# Substitutions in a minibinder against adenosylcobinamide kinase

An arginine stood out at the binding site on adenosylcobinamide kinase from Eubacteriales. Projecting from a helix, it offered an 89-residue minibinder both a charged tip for salt bridges and a hydrocarbon stem for packing.

Target sequence: MILIIGGNSQGKLQFAQEMLQIENEMISDGGTCQLEEAFEKPLLNNLHLLISRLKQQGLDPYSFIEQGIENKPEITIICDELGLGVVPIDREERELQELTGRLLCDLARRAAQVYRVHCSIPVKIKG

Starting binder: SSLLEEGKLIVSNAFTKLQNAFLESVTDSNDAIEFIELHMKKKNEILDFVEDKGDNFTKKDLKKVARRIKKFYKKIAKKFPFLKDFINQ

A model of the two together, with the target as the first chain:
């Protein structure tokens, strides 16, 4: 799998679409897609929003994402790195950020390639 | 209390600034993984200390928080030398 990380609105989606040469119809939005369909398309955007939705529904994001990648091993996944760049004070927000951070570390270990995008400039940091 | 909230803000600000400085310079995913794990672990240890004190949080406790942050910054500078200029500011 390929992992693309970076801050909010840094050009991750545009970079991914250009790299994969795909149109919008081939993109799942982690914030709005049906959960069972999240890993069916070549590109999953907004993984951090999917994690939040899974946690809200009492599902285990680790198991859900692992199964999704097993079903589509060549998927490209886009995630915001570390939320908004501000360490939250609220306990529930802090727990969500920690869960997301641990998942990102696990995904980065599994990924064949990792890109970080900042100000529309991609840097390959693995692979 | 206002002292308790000051303690939480000092921790949040220090760890946010460190994270931003790291992310500006990182070029390797193994460094990113190691930093995130160390950052999350230490941040939570200090915030848990602050929250466990609650209304009993004192100025002595605030000095302890500052010392623990300073110690962590020194550890990070040793592990990620590209952060030394930020940490020494």
């Amino acid at each position: 799998m390929i992992l693309i990380i970076g801050g909010n609105s840094q050009g991750k989606l545009q970079f991914a679409q250009e790299m994969l040469q795909i149109e919008n119809e081939m993109i799942s939005d982690g914030g709005t897609c049906q959960l069972e369909e999240a890993f069916e398309k070549p590109l999953l955007n907004n993984l951090h929003l999917l994690i939040s939705r899974l946690k809200q529904q009492g599902l285990d994001p680790y198991s859900f994402i692992e199964q999704g990648i097993e079903n589509k091993p060549e998927i490209t996944i886009i995630c915001d790195e570390l939320g908004l760049g501000v360490v939250p004070i609220d306990r529930e927000e802090r727990e969500l950020q920690e869960l997301t951070g641990r998942l990102l570390c696990d995904l980065a270990r599994r990924a064949a390639q990792v890109y970080r995008v900042h100000c529309s400039i991609p840097v390959k940091i693995k692979g | 209390s206002s002292l308790l909230e000051e303690g939480k803000l000092i921790v949040s600000n220090a760890f946010t600034k460190l994270q931003n400085a790291f992310l500006e310079s990182v070029t390797d995913s193994n460094d990113a993984i190691e930093f995130i794990e160390l950052h999350m672990k230490k941040k939570n240890e200090i915030l848990d200390f602050v929250e466990d004190k609650g209304d009993n949080f004192t100025k002595k406790d605030l000095k302890k928080v500052a010392r623990r942050i300073k110690k962590f910054y020194k550890k990070i500078a040793k592990k990620f030398p590209f952060l030394k200029d930020f940490i020494n500011q």

That residue, target Arg94, faced the far end of the binder's second helix, while the first helix lay along the target loop from Gly85 to Ile89. All structures and effects on binding described here were judged from computer models of the interface, not measured. Each trial modified the best design so far, called the parent, and substitutions were carried forward only where stated.

## 1. Ile36Val + Lys43Asn

In the binder's second helix, Ile36 rested against target Leu82 and Cys105, while Lys43 lay on Val87 and hydrogen-bonded to Gln97. Shortening both left predicted binding essentially unchanged. Val36 kept the same partners, whereas Asn43 lost the hydrogen bond. A new one, from binder Asn20 to the target Gly85 backbone, may have compensated.

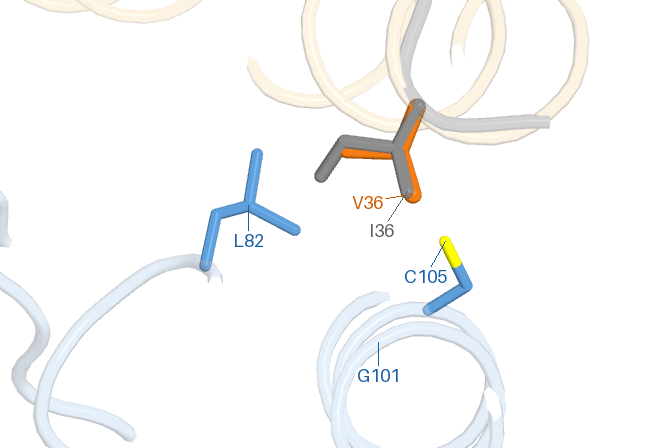
Ile36Val, with the old side chain in gray, the new one in orange, and target Leu82, Gly101 and Cys105 in blue. Here and below, any dashes link polar atoms that lie close in one sampled model; the text counts only contacts that most of the models share.

## 2. Asp28Trp

Asp28, in the loop just before the binder's second helix, only grazed target Ile125. Tryptophan there brought a large predicted loss. No reliable pose emerged, and so slight an original contact did not explain the result.

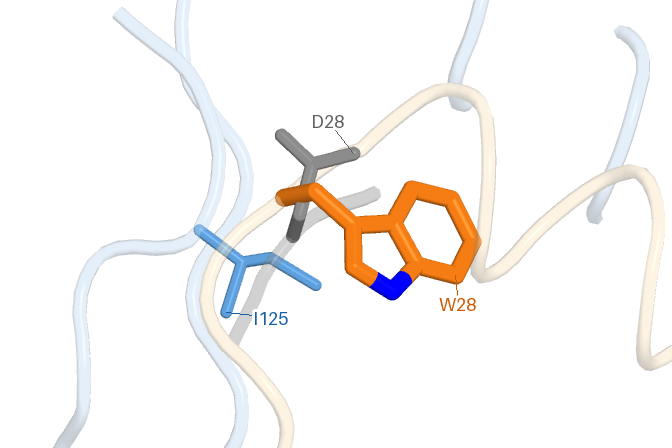
Asp28Trp beside target Ile125.

## 3. Asp28Val

The same aspartate at the edge of target Ile125 became valine, a small, branched hydrophobe. This variant was predicted to bind far more weakly and could not be placed with confidence. Bulk alone therefore seemed an unlikely explanation at this position.

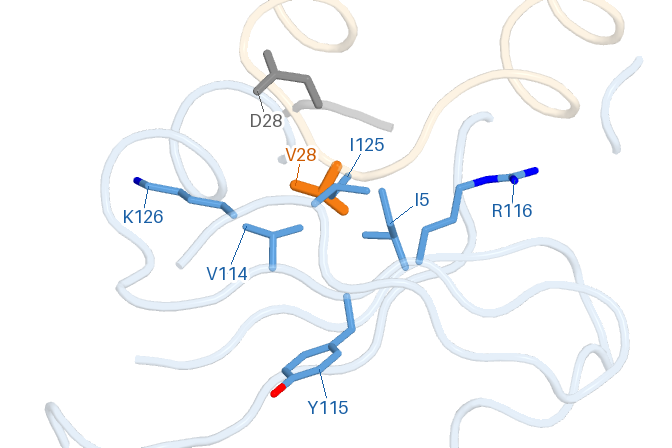
Asp28Val, laid onto the parent's pose, near target Val114, Arg116 and Ile125.

## 4. Asp28Asn + Glu51His

Two binder acids were replaced: Asp28 beside target Ile125, and Glu51, which formed salt bridges from the second helix to target Arg91 and Arg94. The result was a poorer predicted binder with an uncertain pose. Removing either negative charge could have been responsible.

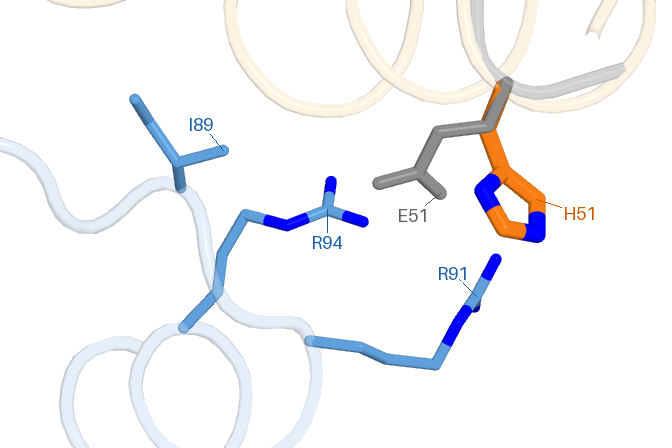
Glu51His, laid onto the parent's pose, with target Ile89, Arg91 and Arg94.

## 5. Asn44Thr

From the second helix, binder Asn44 hydrogen-bonded to target Arg94 and Glu98. Threonine was predicted to weaken binding greatly. There was no dependable structure to inspect, but its hydroxyl, held close to the backbone, may have fallen short of those partners.

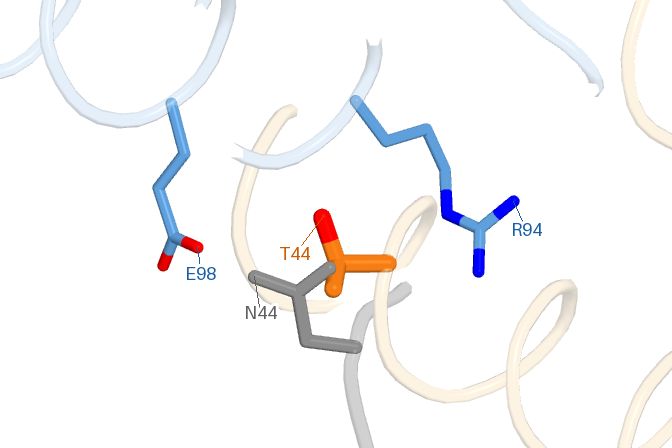
Asn44Thr with target Arg94 and Glu98.

## 6. Ile33Asp

Early in the second helix, binder Ile33 covered target Cys105, Ala108 and Arg109. A large predicted loss followed its replacement by aspartate, and the binding mode was unresolved. Despite the nearby arginine, this patch probably called for nonpolar packing, since burying a carboxylate strips it of water.

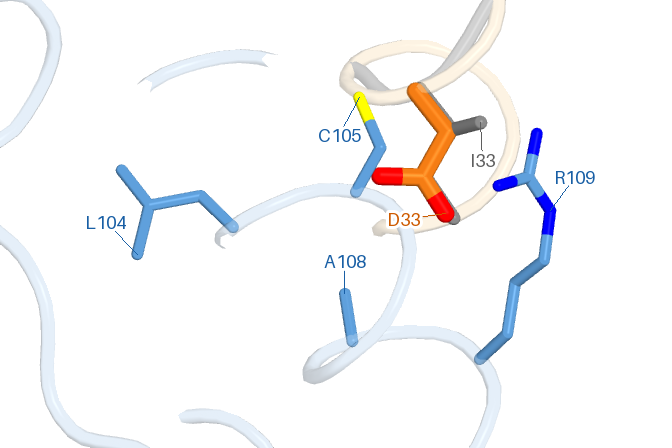
Ile33Asp, laid onto the parent's pose, with target Cys105, Ala108 and Arg109.

## 7. Asn20His

Asn20, in the binder's first helix, lightly touched target Gly85. Histidine made no appreciable difference to predicted binding. It found no lasting partner, and binder Ser12 and Leu23 lost their packing against target Ile89 and Glu81, respectively, suggesting that these contacts mattered little.

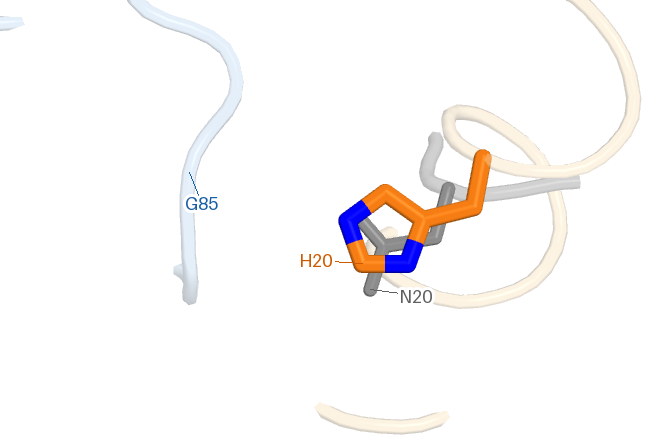
Asn20His near target Gly85.

## 8. Ser29Leu + Ile33Lys

Ser29 began the binder's second helix and hydrogen-bonded to the backbone of target Ile125, while Ile33 sat on Cys105, Ala108 and Arg109. The double variant was a far poorer predicted binder, with no trustworthy pose. Lysine may have spoiled the nonpolar packing and repelled Arg109, but its effect could not be separated from that of leucine.

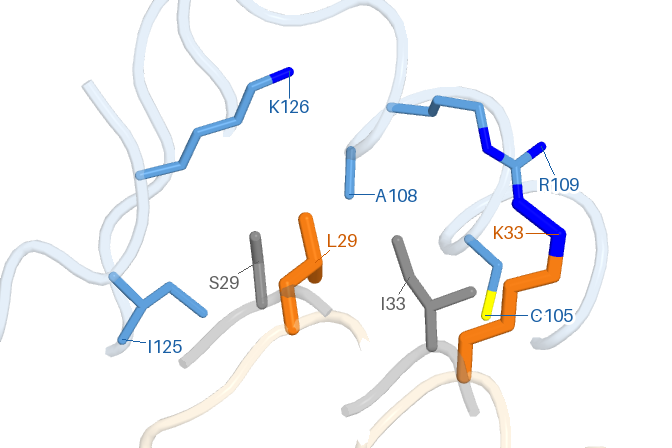
Ser29Leu + Ile33Lys with target Cys105, Ala108, Arg109, Ile125 and Lys126.

## 9. Glu51Gln

Binder Glu51, paired with target Arg91 and Arg94, was exchanged for its neutral amide. The substitution was predicted to weaken binding and left the pose in doubt. Because glutamine has nearly the same shape as glutamate, charge was probably what mattered, which also fitted trial 4.

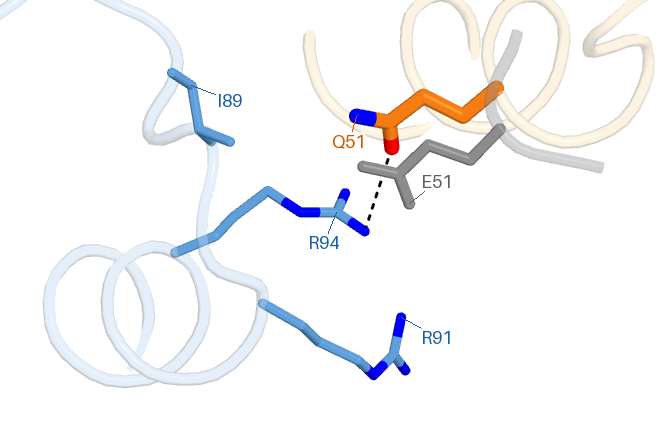
Glu51Gln with target Ile89, Arg91 and Arg94.

## 10. Ala32Leu

Ala32, near the start of the binder's second helix, had no consistent contact with the target. Leucine produced a large predicted gain, and this variant became the parent. The longer side chain just reached Ile5 and Ile125 on the target's strands. It may have filled a hydrophobic gap or steadied the binder itself, as such light contacts hardly accounted for the size of the effect.

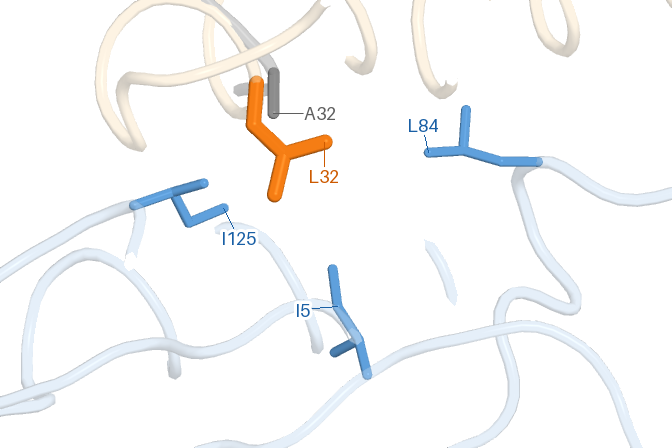
Ala32Leu with target Ile5, Leu84 and Ile125.

## 11. Asp28Lys

In the new parent, Asp28 still skimmed target Ile125. Reversing its charge gave a predicted loss, although lysine made the same faint contact. Every variant lacking this aspartate had fared worse, perhaps because it capped the binder's second helix, whose amino end would favor a negative charge.

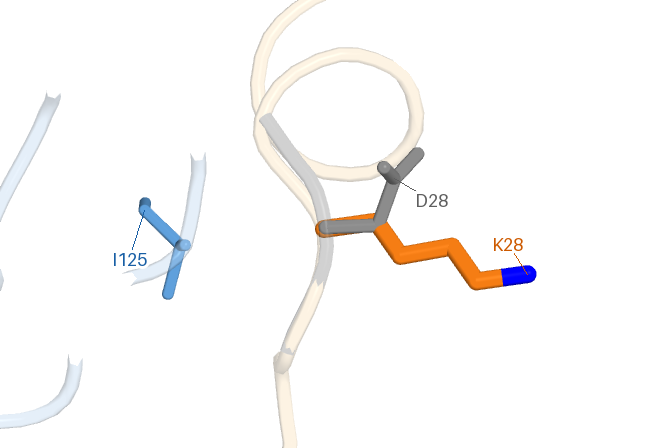
Asp28Lys beside target Ile125.

## 12. Val26Ser

Val26, in the same binder loop, brushed target Arg116 and Ile125. With serine, the design was predicted to bind more weakly. The small polar side chain kept neither contact, so valine may have supplied useful nonpolar cover or helped shape the loop.

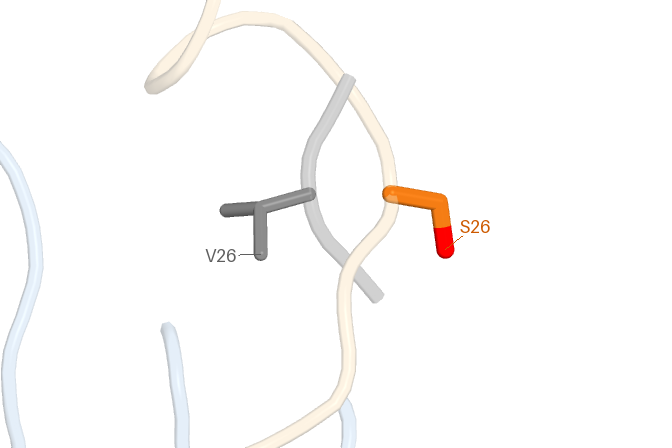
Val26Ser, with the parent laid onto the variant's pose and no target residue close enough to draw.

## 13. Asn20Thr + Ile36Arg

In this parent, Asn20 had no regular target partner, and Ile36 nestled against target Gly101 and Cys105. Together the substitutions were predicted to weaken binding severely, and no convincing complex formed. Crowding a long, charged arginine against the target helix seemed the likelier cause, given that position 20 had tolerated histidine, but neither substitution was tested alone.

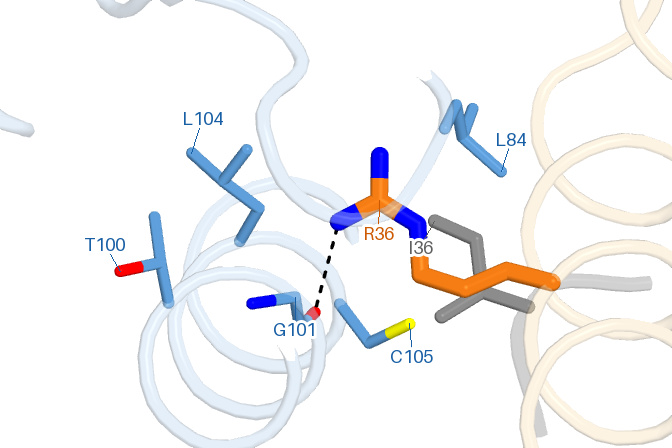
Ile36Arg with target Leu84, Gly101, Leu104 and Cys105.

## 14. Leu9Tyr

Leu9, in the binder's first helix, leaned on Ile89 of the target loop. Predicted binding stayed about level with tyrosine. The ring made only glancing contact with Ile89, which suggested that close packing from this position was dispensable.

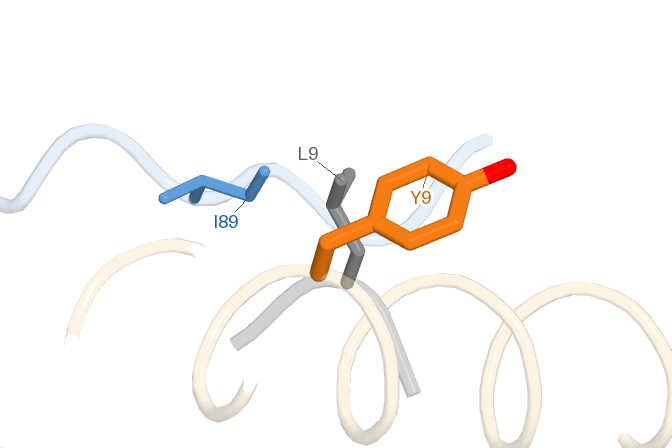
Leu9Tyr beside target Ile89.

## 15. Leu47Phe

Late in the second helix, binder Leu47 lay against target Arg94. The phenylalanine variant was predicted to bind more tightly and became the parent, retaining Leu32. The ring kept the Arg94 contact and also reached target Val87, while binder Asp48 switched its salt bridge from Arg94 to Arg91. A broad aromatic face probably spanned the space between the target's helix and loop better than leucine did.

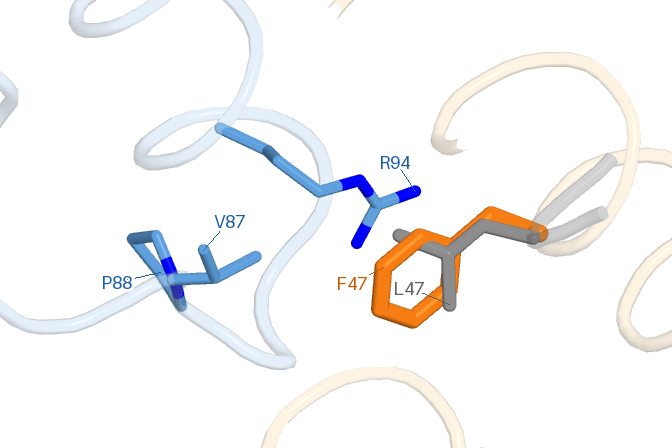
Leu47Phe with target Val87, Pro88 and Arg94.

## 16. Ser29Val + Asn44Arg

Binder Ser29 touched target Ile125 and shared a backbone hydrogen bond with it, while Asn44 hydrogen-bonded to target Glu98. Replacing both yielded a predicted gain, and the pair was kept.

Val29 preserved the backbone bond and packed against target Val114, Ile125 and Lys126. Arg44 formed a salt bridge with Glu98, though it came close to the like charge of target Arg102. Elsewhere, binder Glu24 and Val26 gained backbone hydrogen bonds to target Arg116, and Leu32 settled onto Ile5. Wider strand packing, the new ion pair or both could have produced the improvement.

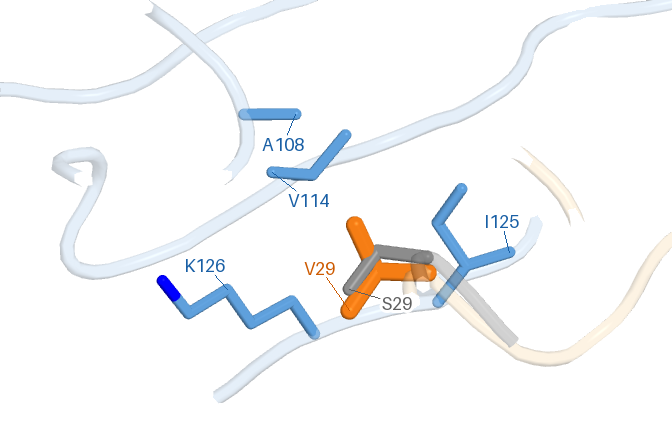
Ser29Val with target Ala108, Val114, Ile125 and Lys126.

## The final design and the target's preferences

The best design carried Ser29Val + Ala32Leu + Asn44Arg + Leu47Phe. It was a far better predicted binder than the starting design, and its interface was modelled with confidence.

Final binder: SSLLEEGKLIVSNAFTKLQNAFLESVTDVNDLIEFIELHMKKKREIFDFVEDKGDNFTKKDLKKVARRIKKFYKKIAKKFPFLKDFINQ

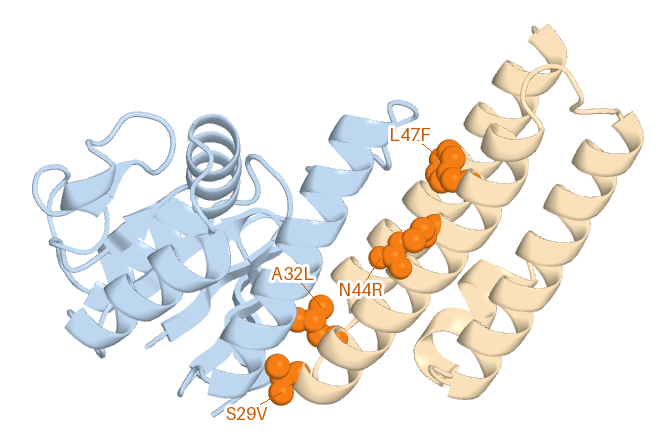
The final complex, with the target in pale blue, the binder in pale orange and the side chains that differ from the start as orange spheres.

The predictions favored a second helix that began with nonpolar side chains: leucine at 32 facing target Ile5 and Ile125, and branched hydrophobes at 33 and 36 around target Cys105. At its far end they favored phenylalanine at 47, against target Val87 and Arg94, and an acid at 51 for Arg91 and Arg94. Valine at 29 and arginine at 44, the latter reaching target Glu98, were supported only as a pair.

Positions 9 and 20 in the first helix tolerated the substitutions tried, whereas the connecting loop did best with Val26 and Asp28 despite their sparse contacts. The predictions argued against replacing those loop residues, placing threonine at 44, neutralizing Glu51, or introducing a charge at 33 and, less certainly, at 36.